Biochemist: Which surface of the target does this nanobody cover?

Structural biologist: A largely helical face of a HEPN domain-containing protein from the Terrabacteria group, where aromatic and aliphatic side chains lie among charged ones. All structures and binding effects here come from prediction, not from experiment.

Biochemist: The target sequence is MNDRALYWLEVAEYDLETARAMLGTGRYLYVGFMCHQVIEKALKAAVANAGGDPPKSHRLRMLAELAGLYDRMDDQQHHFLDLLEPLNVEARYPGEKSRISSELGADRCQSIVRRTQEMQEWIKRTL

The starting nanobody, our first parent, is EVQLVESGGGLVQAGGSLRLSCVASGITVEDDVLAWYRQPPGNERDWVATIIFDEIVYADSVKGRFTVSRDNAKNTLYLQMNSLEPEDTATYYCWDNDDVIWGQGTLVTVSS

Predicted complex (target, then binder):
């Protein structure tokens, strides 16, 4: 694994730690945002490890395709990418904040963090 | 090129206050997701606070004592630290989540 890929994985770990802290403080909107960031950075690590330049993009499916991982993922992993995708964009618009916060309760965010860690670990094993 | 430069660290007695600055270039502090982290001597980096658009979120250990703010005209992020304790001794880092870049850090030492 090259040094650029290692760097992307290191900073993805910081985002996971932040997501756990936000879960513990009840900031569920930002749990979703940070979990998106974990997977984005892990996928950028995979792009970098393959010798590419990771684009400045938040689109998880596109990054997974560029990394050569999308077709290796199962249906549950594809659905999880779809679940995470809007959480980056929706956190950027304060008008959606209260609606999203009511839909992202403690139990749901705990599940999202767990699934994020599982997908991050799956991505790391491919490197 | 994105650069983050922290300053304002130093030696302060317990119960005291200190304000850290993070001057940014190559980004606009208003637009990016930014954070403060700290690394106590001999330990791993710990999250302190994150500013996400119009929201600021703090770690439980600093909530009520530390305040993040920004000055968009100076392109600067601040960390106001009050009621400092020896456990707050660390190198404090500014972090740009969007560009995946750390500052060089500024050392804060809190003596009893």
């Amino acid at each position: 694994m090259n040094d650029r890929a290692l760097y992307w994985l290191e900073v993805a770990e910081y985002d996971l730690e932040t997501a756990r802290a936000m879960l513990g403080t009840g900031r569920y909107l930002y749990v979703g945002f940070m979990c998106h960031q974990v997977i984005e950075k892990a996928l950028k690590a995979a792009v970098a490890n393959a010798g590419g330049d990771p684009p400045k993009s938040h689109r998880l499916r596109m990054l997974a395709e560029l990394a050569g991982l999308y077709d290796r993922m199962d249906d549950q992993q594809h659905h999880f990418l779809d679940l995470l995708e809007p959480l980056n964009v929706e956190a950027r618009y304060p008008g959606e904040k209260s609606r999203i916060s009511s839909e992202l309760g403690a139990d749901r965010c705990q599940s999202i963090v767990r699934r994020t860690q599982e997908m991050q670990e799956w991505i790391k094993r491919t490197l | 090129e994105v650069q983050l430069v922290e300053s304002g660290g130093g030696l302060v007695q317990a119960g005291g206050s200190l304000r850290l600055s993070c001057v940014a270039s190559g980004i606009t502090v208003e637009d990016d997701v930014l954070a403060w982290y700290r690394q106590p001597p001999g330990n791993e980096r710990d999250w302190v606070a994150t500013i996400i658009f119009d929201e600021i979120v703090y770690a439980d250990s600093v909530k009520g004592r530390f305040t993040v703010s920004r000055d968009n005209a100076k392109n600067t992020l601040y960390l106001q630290m009050n009621s400092l304790e020896p456990e707050d001794t660390a190198t404090y880092y500014c972090w740009d989540n969007d560009d995946v870049i750390w500052g060089q850090g500024t050392l804060v030492t809190v003596s009893s």

Numbering runs sequentially along each chain, without an antibody scheme. What does Y58L do in the binder's CDR2?

Structural biologist: Tyr58 has no steady contact with the target, and predicted binding is about the same with leucine. Leu58 makes no steady contact either, although binder Asp54 gains a salt bridge to target Lys97. The ring seems dispensable.

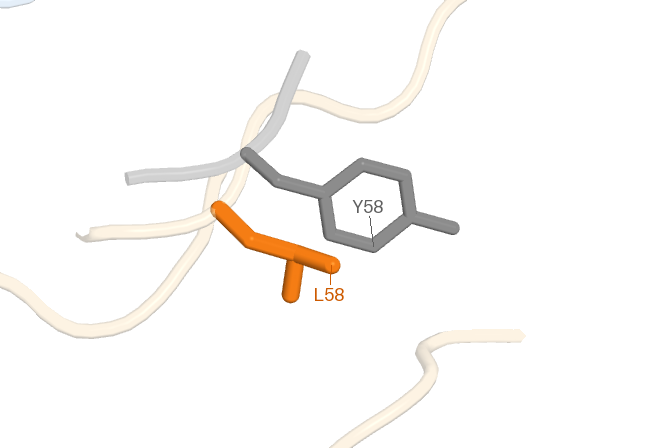
Y58L, with no target residue near enough to draw; close-ups show the old side chain in gray, the new in orange and target residues in blue. Dashes in these pictures mark polar contacts in a single prediction; the text goes by what most predictions agree on, which may be fewer bonds.

Biochemist: And V57E, next door?

Structural biologist: Val57 rests against target Met22 and Tyr30. The design is predicted to bind more weakly. Its placement is too uncertain to read contacts from, but a carboxylate probably pays for shedding water against that greasy patch.

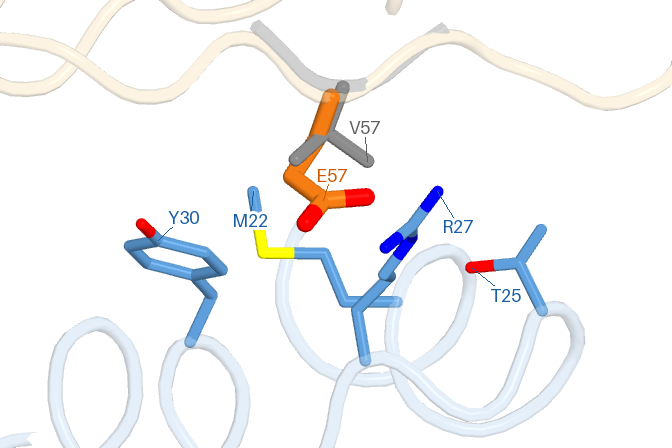
V57E with target Met22, Thr25, Arg27 and Tyr30.

Biochemist: What about the opposite charge, V57R?

Structural biologist: This replaces the same valine beside Met22 and Tyr30, and predicted binding is far weaker. No reliable arrangement emerges. Arginine's bulk and charge may both be unwelcome, particularly near target Arg27.

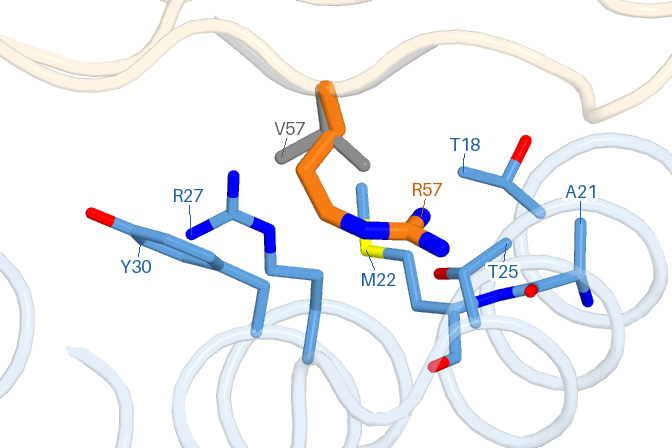
V57R laid onto the parent's pose, with target residues including Met22, Arg27 and Tyr30.

Biochemist: How does V57D compare?

Structural biologist: Aspartate is closer in size to the valine touching Met22 and Tyr30, yet it is predicted to bind much more weakly than the parent. Again the pose is uncertain. Both signs of charge do poorly, suggesting a need for nonpolar contact.

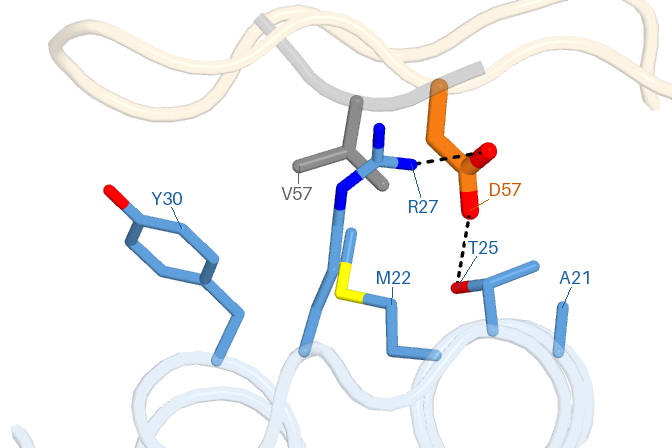
V57D with target Ala21, Met22, Thr25, Arg27 and Tyr30.

Biochemist: What happens with I101G in CDR3?

Structural biologist: Ile101 only grazes target Tyr7. With glycine, the nanobody is predicted to bind more weakly and has no dependable pose. So light a contact hardly explains that; perhaps glycine loosens the backbone beside binder Val100, which hydrogen-bonds to Tyr7.

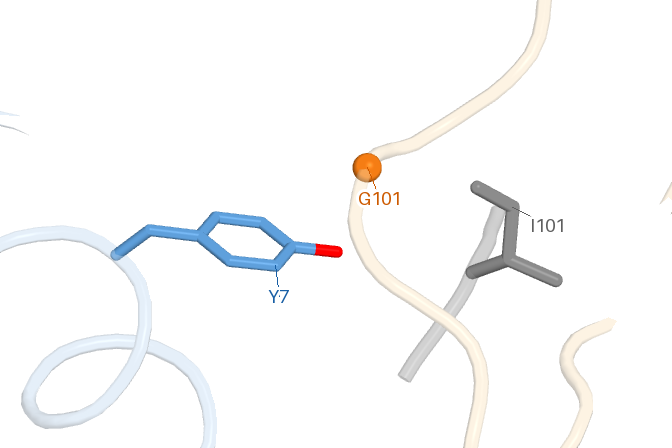
I101G laid onto the parent's pose, with target Tyr7.

Biochemist: And N97H, in the same loop?

Structural biologist: Asn97 hydrogen-bonds to target Asp15 and Lys41. Weaker binding is predicted for histidine. Its contacts cannot be assigned confidently, but the larger ring may fail to reproduce the geometry of an amide that donates and accepts hydrogen bonds.

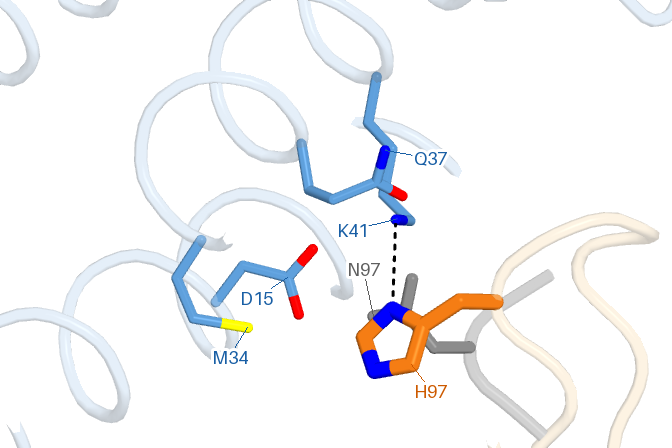
N97H with target Asp15, Met34, Gln37 and Lys41.

Biochemist: What does V33S do in CDR1?

Structural biologist: Binder Val33 lies against target Phe33. This design is predicted to bind far more weakly, with no trustworthy pose. A small, polar serine presumably cannot supply the hydrophobic surface that valine offers the ring.

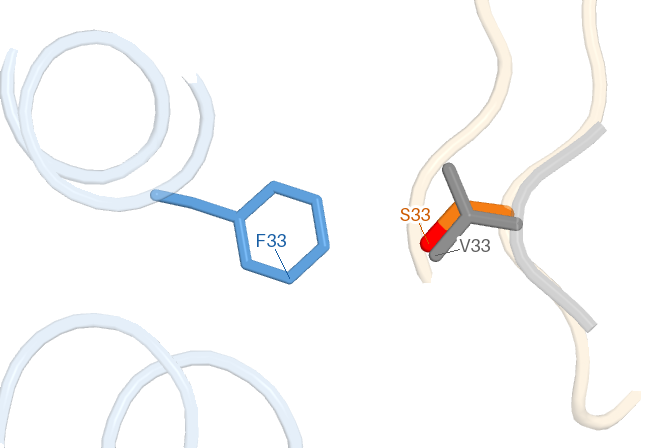
Binder replacement V33S with target Phe33.

Biochemist: Back in CDR2, how does I52V fare?

Structural biologist: Ile52 contacts target Tyr30 and Phe33, and trimming it leaves predicted binding essentially unchanged. Val52 keeps both partners and also touches Met22, so the extra carbon appears unnecessary. The starting nanobody remains the parent.

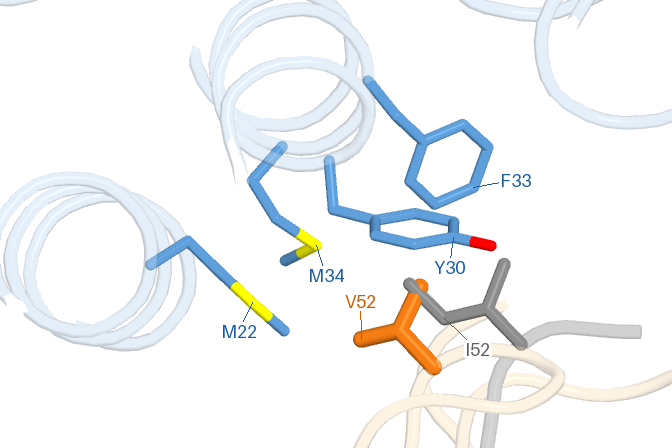
I52V with target Met22, Tyr30, Phe33 and Met34.

Biochemist: What about E55D?

Structural biologist: Glu55 forms a salt bridge with target Arg27 and leans on Tyr30. The design is predicted to bind much more tightly and becomes the parent. Asp55 retains both interactions and adds a hydrogen bond to Tyr30. The shorter side chain probably positions its carboxylate for both partners, with less flexibility to lose. Meanwhile, binder Asn97 trades its hydrogen bond to target Asp15 for one to Gln37.

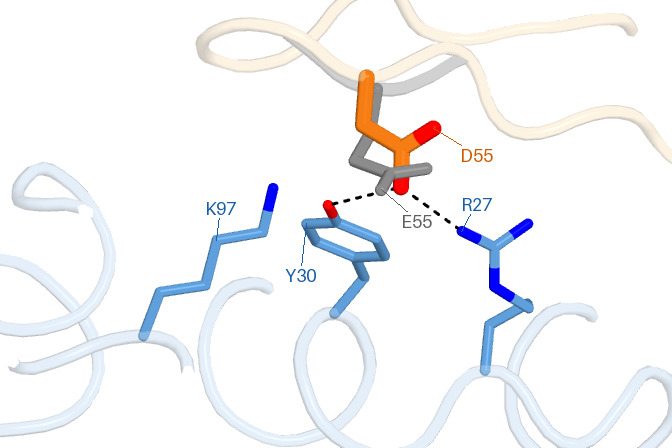
E55D with target Arg27, Tyr30 and Lys97.

Biochemist: On that parent, what does I52L do?

Structural biologist: It moves the branch of the side chain touching Tyr30 and Phe33, with little difference in predicted binding. Leu52 meets both rings too. Nonpolar character seems to matter more here than exact shape.

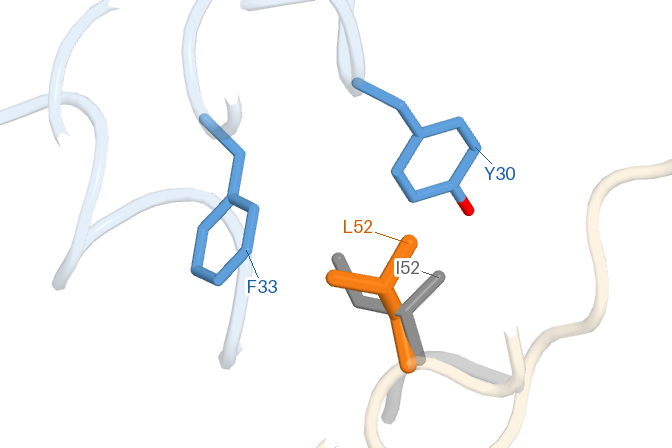
I52L with target Tyr30 and Phe33.

Biochemist: And V57I?

Structural biologist: In this parent, Val57 touches target Met22, Arg27 and Tyr30. The design is predicted to bind about equally well. Ile57 keeps Arg27 and Tyr30 but loses Met22, while binder Asp55 gains a salt bridge to target Lys97. That tolerance fits a preference for uncharged, aliphatic residues. Valine stays.

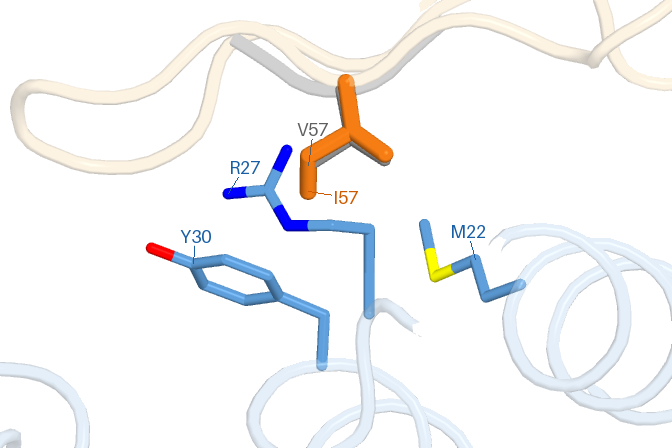
V57I with target Met22, Arg27 and Tyr30.

Biochemist: What comes of D54G?

Structural biologist: Binder Asp54 has no steady partner on the target in this parent. Tighter binding is predicted, so the replacement joins E55D in a new parent. Gly54 has no steady partner either, and a salt bridge from binder Asp98 to target Arg92 disappears, so contacts don't explain the gain. Glycine may let CDR2 turn with less strain.

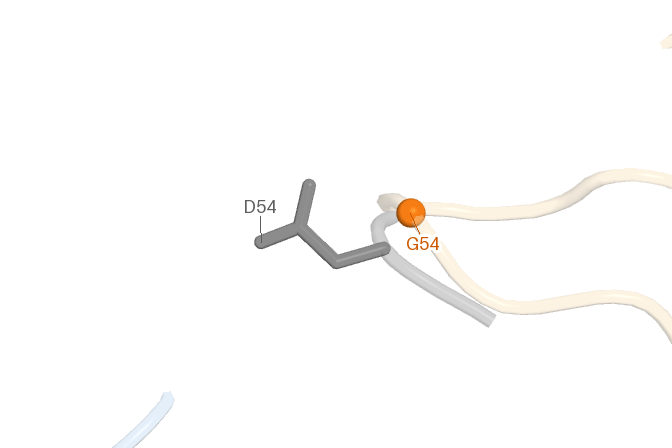
D54G, with no target residue near enough to draw.

Biochemist: How about Y58F?

Structural biologist: Tyr58 now brushes target Thr25. Removing its hydroxyl makes no appreciable difference to predicted binding. Phe58 brushes Thr25 just as lightly, consistent with a peripheral position. Tyrosine stays.

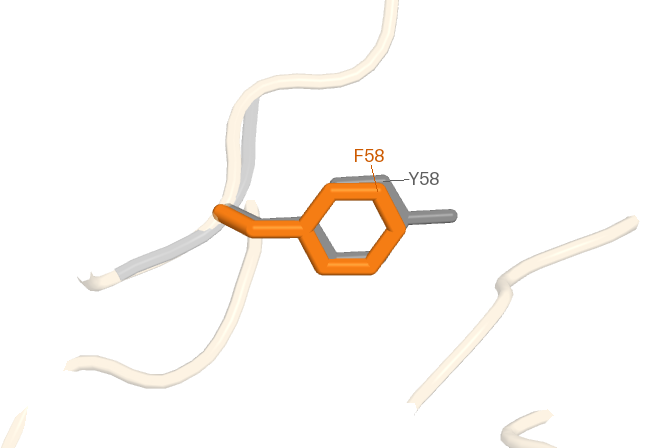
Y58F, with no target residue near enough to draw.

Biochemist: And V33L?

Structural biologist: That enlarges the valine against target Phe33, and the design is predicted to bind more weakly. Leu33 still reaches the ring, so the contacts alone don't account for it. Taken with serine, this suggests that valine's compact shape matters alongside its hydrophobicity.

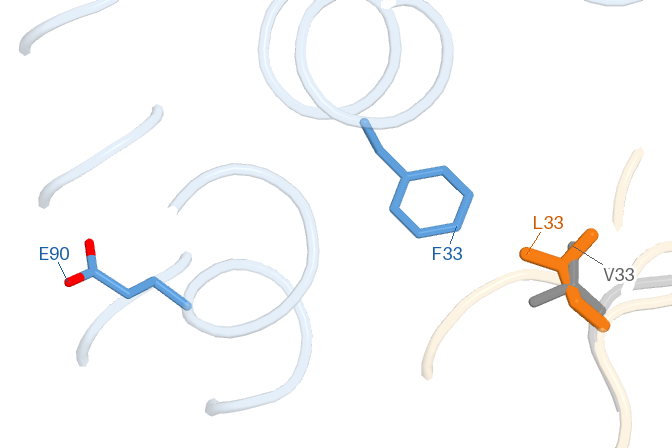
Binder replacement V33L with target Phe33 and Glu90.

Biochemist: What does D55G do?

Structural biologist: Asp55 pairs with target Arg27 and both hydrogen-bonds to and rests on Tyr30. Glycine is predicted to bind far more weakly, keeping only a faint touch on Tyr30. Binder Phe53 picks up target Tyr30 and Lys97, and the backbone of binder Ile56 hydrogen-bonds to Arg27, but these apparently cannot make up for the carboxylate.

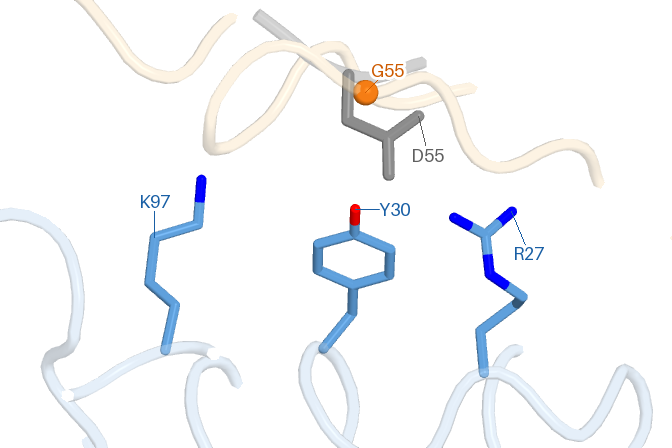
D55G with target Arg27, Tyr30 and Lys97.

Biochemist: And I101Y?

Structural biologist: Ile101 still just skims target Tyr7. With tyrosine, the design is predicted to bind much more weakly. Tyr101 makes no steady target contact, leaving the cause unclear. Since glycine also does poorly, isoleucine's branched side chain may help shape CDR3.

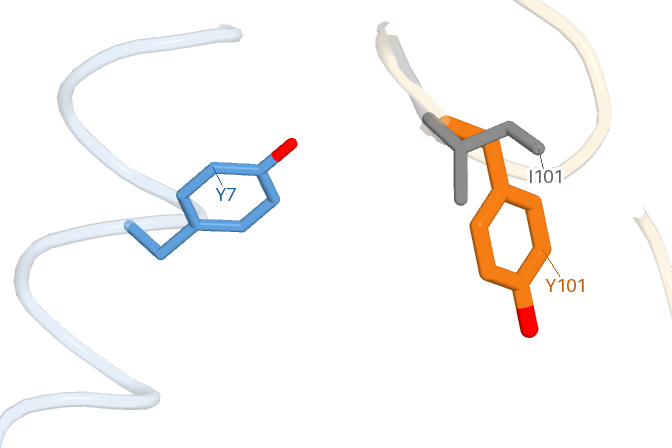
I101Y with target Tyr7.

Biochemist: Which design is best overall?

Structural biologist: D54G/E55D, which is predicted to bind far more tightly than the start, with a confidently modelled interface. Its sequence is EVQLVESGGGLVQAGGSLRLSCVASGITVEDDVLAWYRQPPGNERDWVATIIFGDIVYADSVKGRFTVSRDNAKNTLYLQMNSLEPEDTATYYCWDNDDVIWGQGTLVTVSS

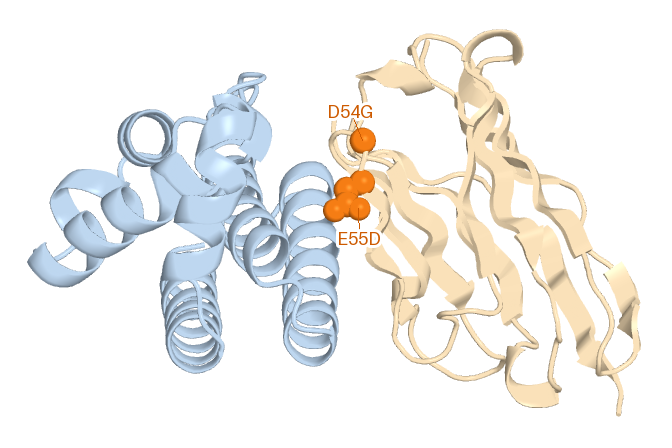
The final complex, with the target pale blue, the binder pale orange and the side chains at replaced positions 54 and 55 as orange spheres.

Biochemist: So what does this target want from a binder?

Structural biologist: The predictions favor nonpolar side chains against target Met22, Tyr30 and Phe33: valine at binder position 33, valine or isoleucine at 57, and either of those or leucine at 52. Alongside them, they favor aspartate at 55 to engage Arg27 and Tyr30, and glycine at 54. Position 58 is tolerant.

In CDR3, they favor keeping Ile101 and Asn97, whose amide bonds to target Gln37 and Lys41. Binder Tyr37, Arg45, Trp47, Phe53, Trp95, Val100 and Trp102 complete the modelled interface, mostly through packing, though no replacement tests them.

The predictions argue against charge at 57, serine or leucine at 33, glycine at 55, histidine at 97, and glycine or tyrosine at 101.